# A helical minibinder against UPF0235 protein SMC1_03020

The target is the bacterial UPF0235 protein SMC1_03020: MRISVRVIPGSSRSDVEPGDPWRVHVHARPAEGKANEELLQILSRHFGVARSAVRILRGHASRSKTVEIGLEDTAMAEDTR

The starting design is a 90-residue minibinder: SNLEKKLWNKFEKLVKKYEKSGGKISKKLRKEILDFVKELLEALKGSEYAEFIKEDYEDGKKSEDDVIAFVKGGKQDVKQYLEEYRKMNQ

Modelled complex:
Amino acid sequence: MRISVRVIPGSSRSDVEPGDPWRVHVHARPAEGKANEELLQILSRHFGVARSAVRILRGHASRSKTVEIGLEDTAMAEDTR
Amino acid sequence: SNLEKKLWNKFEKLVKKYEKSGGKISKKLRKEILDFVKELLEALKGSEYAEFIKEDYEDGKKSEDDVIAFVKGGKQDVKQYLEEYRKMNQ
């Protein structure tokens, strides 16, 4: 599935707020180069899928992004280690 | 005829200016980056990427961190924009 995401960087907490767009608070600042990885980790935990099942399709350097979330069946099948 | 190459070369020059600045964005460099984003918006008008480019332009990359993020991590985005531009002009 695909969701629109608005990243809120430099936050003291990590939060996920469902919506259109989803609002995701990340600790990393945009210039640190870690905000995207933090975003993807937060979303993979929220949806209960493998990290590899979450990827940015558009807006890699923008606060507004399109993110793809893979099927939960795929994430649960093989690599739980 | 080579607008795609011209735009790519402009992006690479902006990245080099940022690297030479020691990681700071002067007012002049910020304006050059915003002007480049405006050029991308014009080239991609009517495409599905227009919303992302328009947001970058309208927000004006409000903070130094946002501008730094574009020059440090925007290569993949610019490649996507220029690939779309090529398709539109085939």

The site centres on target residues Leu57 to Lys65, a loop and the strands flanking it, together with Arg6 and a patch formed by Arg29, Pro30 and Ala31. Binder helix 3 lies against target Arg58, Ser64 and Arg6, while helix 4 runs from the Arg29 patch to the loop around His60.

All structures and binding effects described here are inferred by computation, not observed in experiments. Each step makes one or more substitutions in the template, the best design so far, and is judged against it. The starting design is the first template.

## Facing target His60 and Ala61

What does G74Y do? Predicted binding is greatly reduced. Binder Gly74, in helix 4, only grazes target Ala61, and with tyrosine there the complex has no reliable modelled arrangement. Glycine has no side chain, so it may let the helix approach the target loop more closely than an aromatic ring allows.

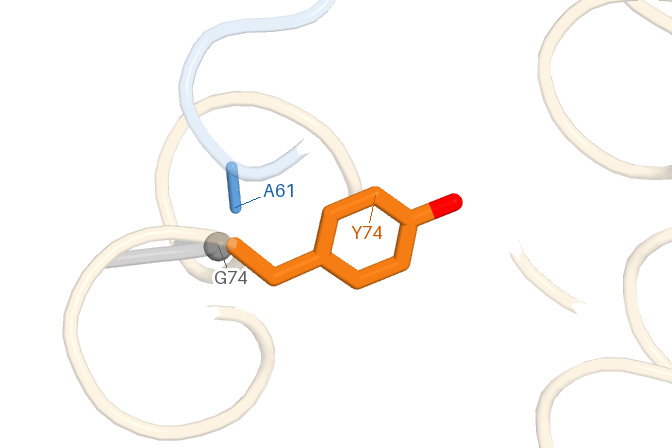
G74Y near target Ala61, overlaid on the template's pose, with the old side chain gray, the new one orange and target residues blue. Throughout, dashed lines are the polar contacts of just the one model drawn; the text goes by what most predictions agree on, which may be fewer bonds.

How does D77N fare? It sharply reduces predicted binding. Binder Asp77, also in helix 4, rests against target Gly59 and His60, and hydrogen-bonds to His60 and to the backbone of His60 and Ala61. The variant cannot be placed with confidence. Asparagine has nearly the same shape but is neutral, with a hydrogen-bond donor in place of one acceptor, which suggests that the carboxylate itself matters.

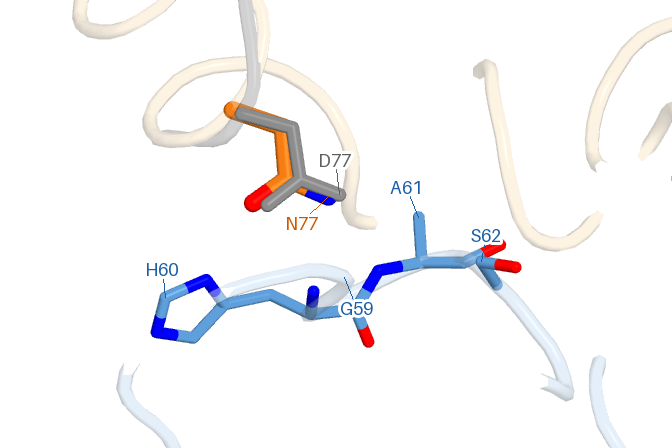
D77N overlaid on the template's pose, beside target Gly59, His60, Ala61 and Ser62.

What happens with D77S? Predicted binding is again much reduced, and the binder's position becomes uncertain. Serine can hydrogen-bond, but its short, uncharged side chain probably cannot reproduce the bonds that aspartate makes with the target's His60 loop.

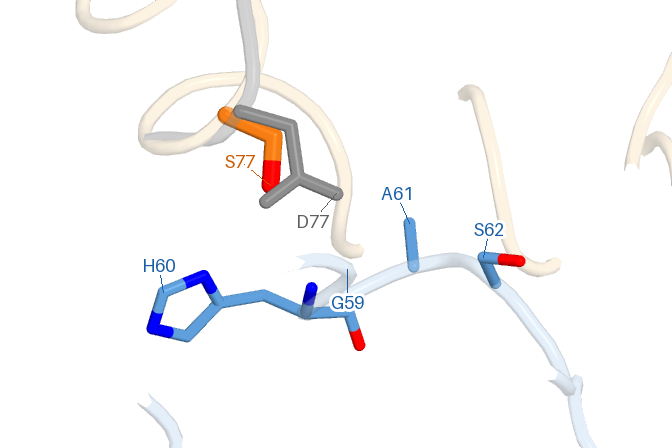
D77S superimposed on the template's pose, with target residues Gly59 to Ser62.

## The Arg29 patch and the rest of the site

What is the effect of D65T+K72V? The pair reduces predicted binding. In helix 4, binder Asp65 forms a salt bridge with target Arg29 and lies against Pro30 and Ala31, while binder Lys72 hydrogen-bonds to the Ala31 backbone. Threonine cannot make that salt bridge, and valine's side chain cannot donate a hydrogen bond. Either loss could contribute, and the variant's placement is too doubtful to show what contacts survive.

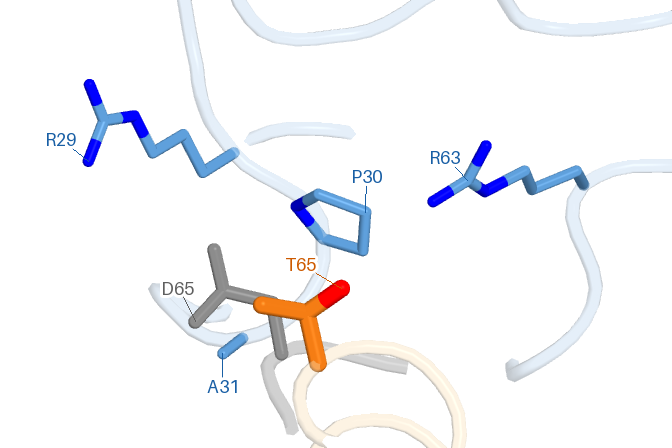
D65T with target Arg29, Pro30, Ala31 and Arg63.

How does F52Y+D77V compare with the template? Predicted binding is heavily reduced. Binder Phe52, in helix 3, lies across target Arg58, Gly59, Ser64 and Lys65, and tyrosine adds a hydroxyl to that ring. Valine removes the hydrogen-bonding group at binder position 77. No dependable complex emerges. The earlier Asp77 substitutions make valine a plausible cause, but the tyrosine's own effect is unknown.

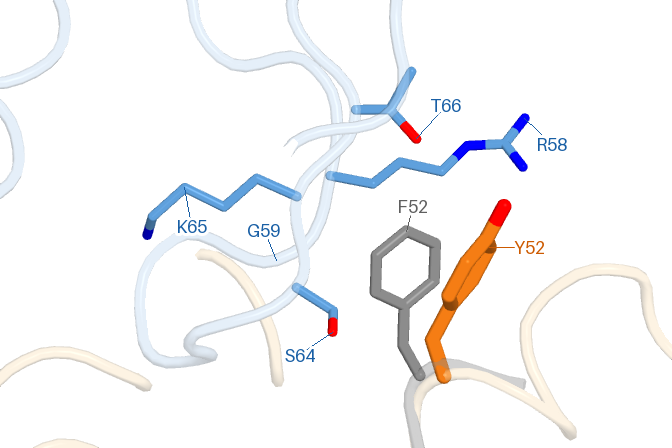
F52Y overlaid on the template's pose, near target Arg58, Gly59, Ser64, Lys65 and Thr66.

What does D65Q do by itself? A large reduction in predicted binding follows, and the model no longer settles on a binding position. Glutamine is polar and longer than the binder's aspartate, but it has no negative charge to pair with target Arg29. Loss of that salt bridge is a likely explanation.

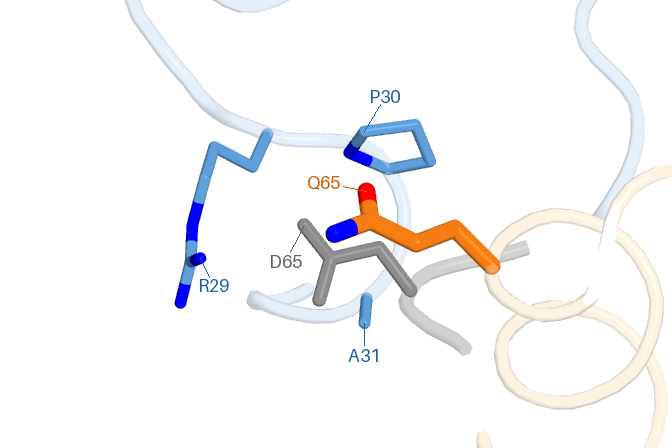
D65Q beside target Arg29, Pro30 and Ala31.

What comes of Q76E? Predicted binding is reduced. Binder Gln76, in helix 4, both leans on target His60 and hydrogen-bonds to it, whereas the glutamate variant has no trustworthy placement. Glutamate keeps the size of glutamine but puts a negative charge next to binder Asp77, which may be unfavorable.

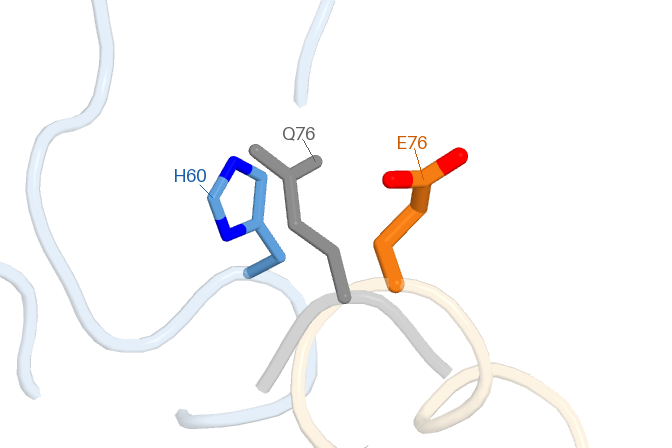
Q76E next to target His60.

And what about D65Q+D77F? Together they greatly reduce predicted binding and leave the complex poorly defined. The binder gives up both the charge facing target Arg29 and the carboxylate that bonds to the His60 loop. Since D65Q alone already causes a large loss, this step says little about phenylalanine itself.

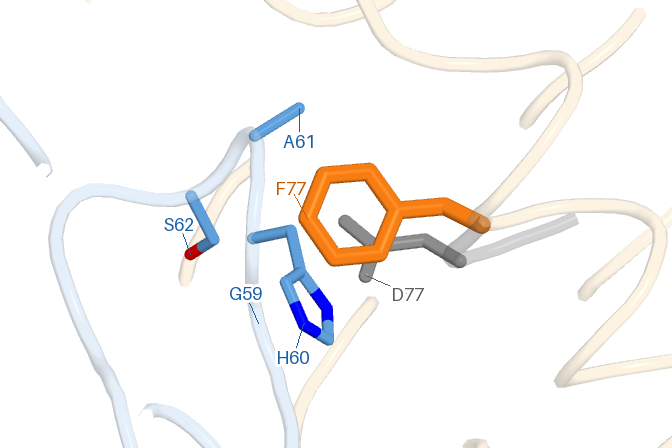
D77F laid over the template's pose, with target Gly59, His60, Ala61 and Ser62.

## Helix 4 along the target loop

What difference does D77E make? Predicted binding is strongly reduced, with no convincing fit to the target. Glutamate keeps the charge of binder Asp77 but carries it one methylene farther out. Taken with D77N, this suggests that bonding to the backbone of target His60 and Ala61 requires both a carboxylate and aspartate's reach.

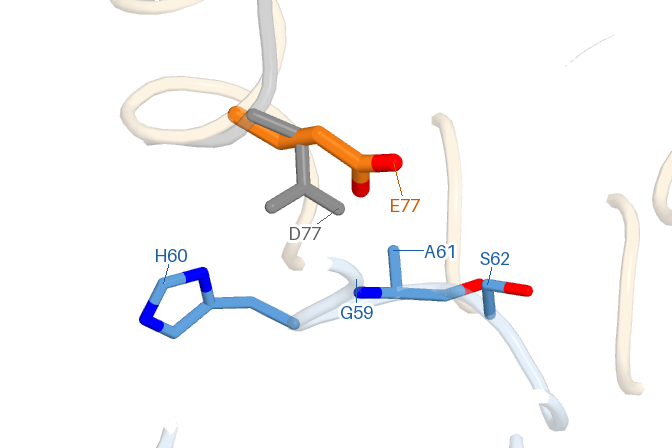
D77E overlaid on the template's pose, facing target Gly59 to Ser62.

How does D66E+D77T turn out? The combination leaves predicted binding much reduced and the binder's placement unresolved. Binder Asp66, in helix 4, forms a salt bridge with target Arg63, and glutamate retains the charge on a longer side chain. Threonine, like serine, lacks the carboxylate that faces the His60 loop. That could account for the result, so D66E cannot be judged separately.

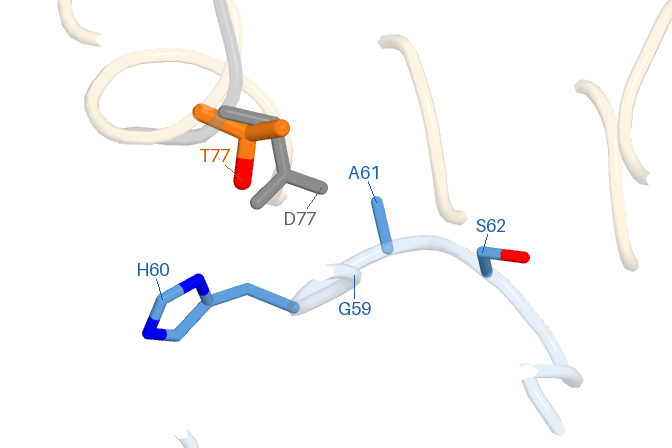
D77T superimposed on the template's pose, near target Gly59, His60, Ala61 and Ser62.

What is the effect of Q76K? Predicted binding is greatly improved. Binder Lys76 still lies against target His60 but lacks the hydrogen bond that glutamine made, so the contacts alone do not explain the gain. Across glutamate, glutamine and lysine, the predictions improve as the charge grows more positive, perhaps because it offsets neighboring binder Asp77. Q76K is carried forward into the template.

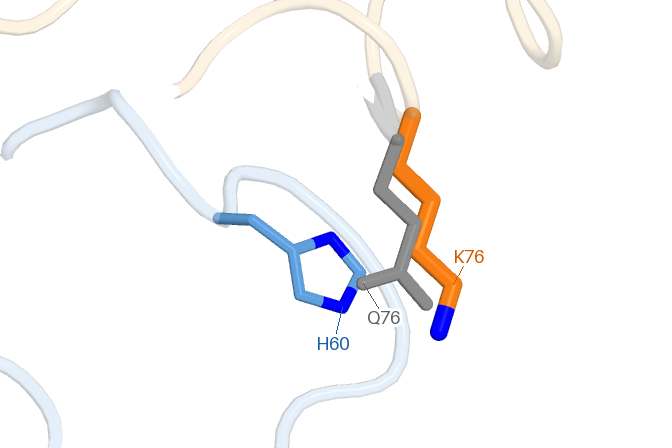
Q76K next to target His60.

What does G73E do to this template? It causes a large reduction in predicted binding. Binder Gly73, in helix 4, makes only glancing contact with target His60 and Ala61. Glutamate presses against Ala61, but elsewhere the salt bridge between binder Asp59 and target Arg6 disappears. The added side chain may shift the whole binder, so that a local contact comes at the cost of a distant one.

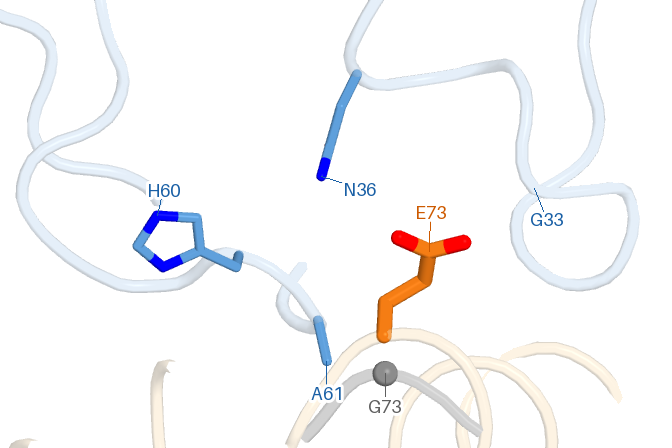
G73E with target Gly33, Asn36, His60 and Ala61.

How does G74P fare? Predicted binding is severely reduced. Binder Gly74 just brushes target Ala61, and the proline variant has no reliable position on the target. Proline adds bulk and lacks the backbone NH that a helix uses for hydrogen bonding. Since tyrosine also fares poorly here, crowding is a possible shared cause, with helix distortion an added risk for proline.

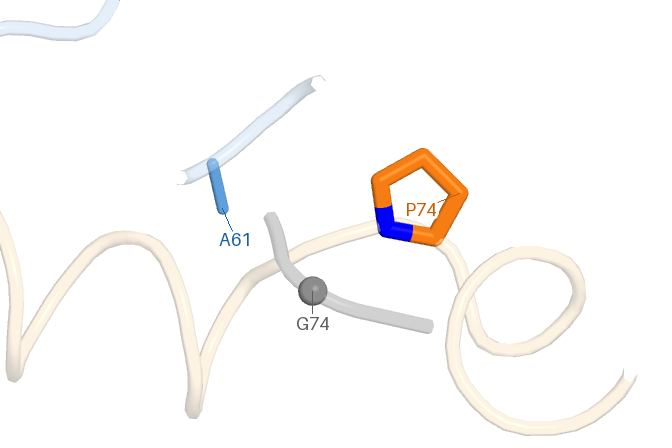
G74P overlaid on the template's pose, near target Ala61.

What does D77E do with Lys76 in place? Predicted binding is once more greatly reduced, and the arrangement of the complex is uncertain. The neighboring lysine does not make the longer acid acceptable, which supports the idea that the target's His60 loop needs a precisely placed carboxylate.

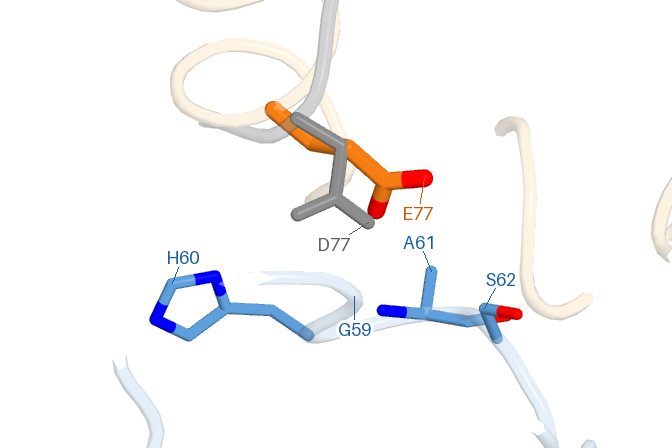
D77E laid over the template's pose, beside target Gly59, His60, Ala61 and Ser62.

What follows from F70T? Predicted binding is markedly reduced. Binder Phe70, in helix 4, has only marginal contact with target Ala61, and threonine makes no consistent contact with the target. So small a difference hardly explains so large a loss. The ring may support the binder's own packing, and threonine is both smaller and less suited to a helix.

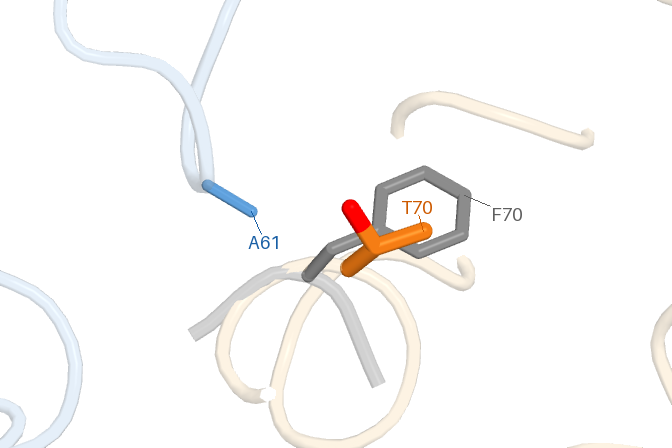
F70T near target Ala61.

## Around target Arg58, Arg63 and Arg29

What does F52M+S63D do? The pair improves predicted binding. In the current template, binder Phe52 rests only on target Arg58, while the more flexible methionine reaches both Arg58 and Gly59. Binder Ser63, in the loop before helix 4, scarcely meets target Arg63, whereas aspartate forms a salt bridge with it. Both changes are chemically plausible gains, but neither is tested alone, so the credit cannot be divided. Both join the template.

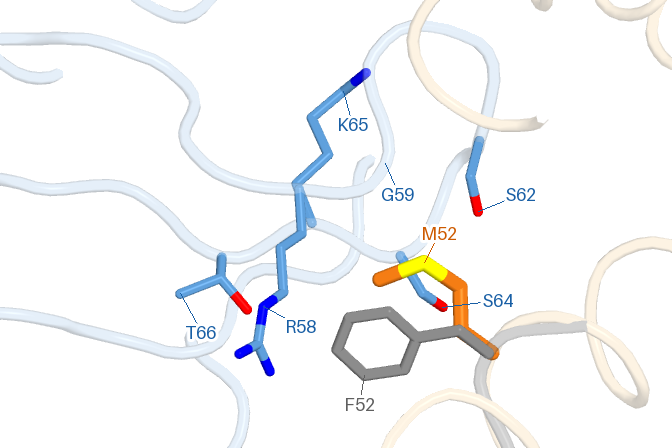
F52M with target Arg58, Gly59, Ser62, Ser64, Lys65 and Thr66.

How does D65E compare? Predicted binding is essentially unchanged. Binder Glu65 keeps the salt bridge with target Arg29 and the contacts with Pro30 and Ala31, and it also lies against Arg29. Set beside the earlier D65Q, this suggests that charge matters more than length here, perhaps because a flexible arginine can adjust where a backbone cannot. The template retains Asp65.

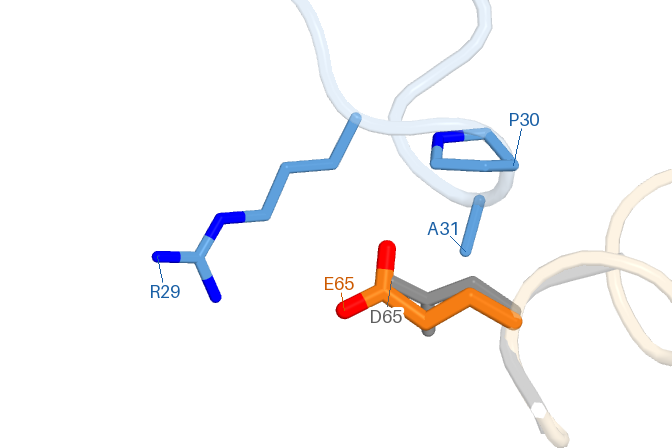
D65E beside target Arg29, Pro30 and Ala31.

## What this target wants from a binder

The best design overall carries F52M+S63D+Q76K. Its interface is modelled with confidence, and its predicted binding is greatly improved over the start.

Its sequence is: SNLEKKLWNKFEKLVKKYEKSGGKISKKLRKEILDFVKELLEALKGSEYAEMIKEDYEDGKKDEDDVIAFVKGGKKDVKQYLEEYRKMNQ

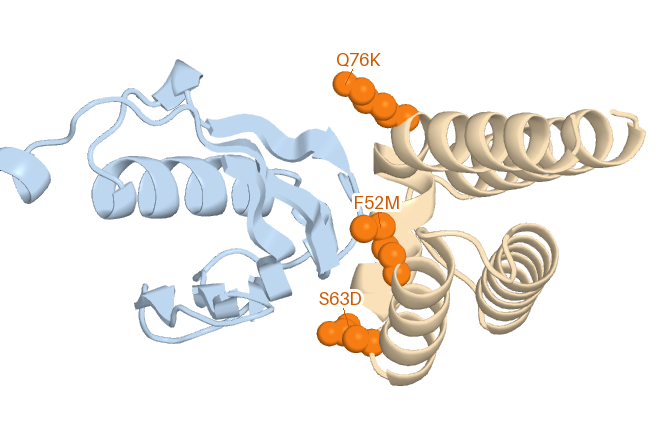
The final complex, with the target pale blue, the binder pale orange and the side chains that differ from the start shown as orange spheres.

The predictions favor aspartate at binder position 77, hydrogen-bonded to the target's His60 loop. Asparagine, serine and glutamate each bring a large predicted loss, as does every combination that replaces it. Next door, position 76 does best with lysine against target His60, and worse with glutamate than with glutamine.

They also favor acidic side chains facing the target's arginines. Binder position 65 accepts aspartate or glutamate opposite Arg29, but not neutral glutamine. In the final model, binder Asp63 and Asp66 pair with target Arg63, Asp59 with Arg6, and Glu48 with Arg58, though these are not tested individually. Methionine at position 52, against target Arg58 and Gly59, is favored in combination with Asp63.

Other modelled contacts complete the interface without being probed separately. Binder Tyr49 lies on target Arg58, Ile68 on Ala31 and Ala69 on Pro30. Binder Glu55 and Asp56 hydrogen-bond to target Ser64 and Ser62, respectively, and Lys72 and Gln80 to the backbone of Ala31 and Leu57.

Finally, the predictions favor keeping binder Gly73, Gly74 and Phe70, although all three make little direct contact. They argue against adding bulk at the glycines, putting proline in that stretch of helix, or trading the phenylalanine for a small polar residue.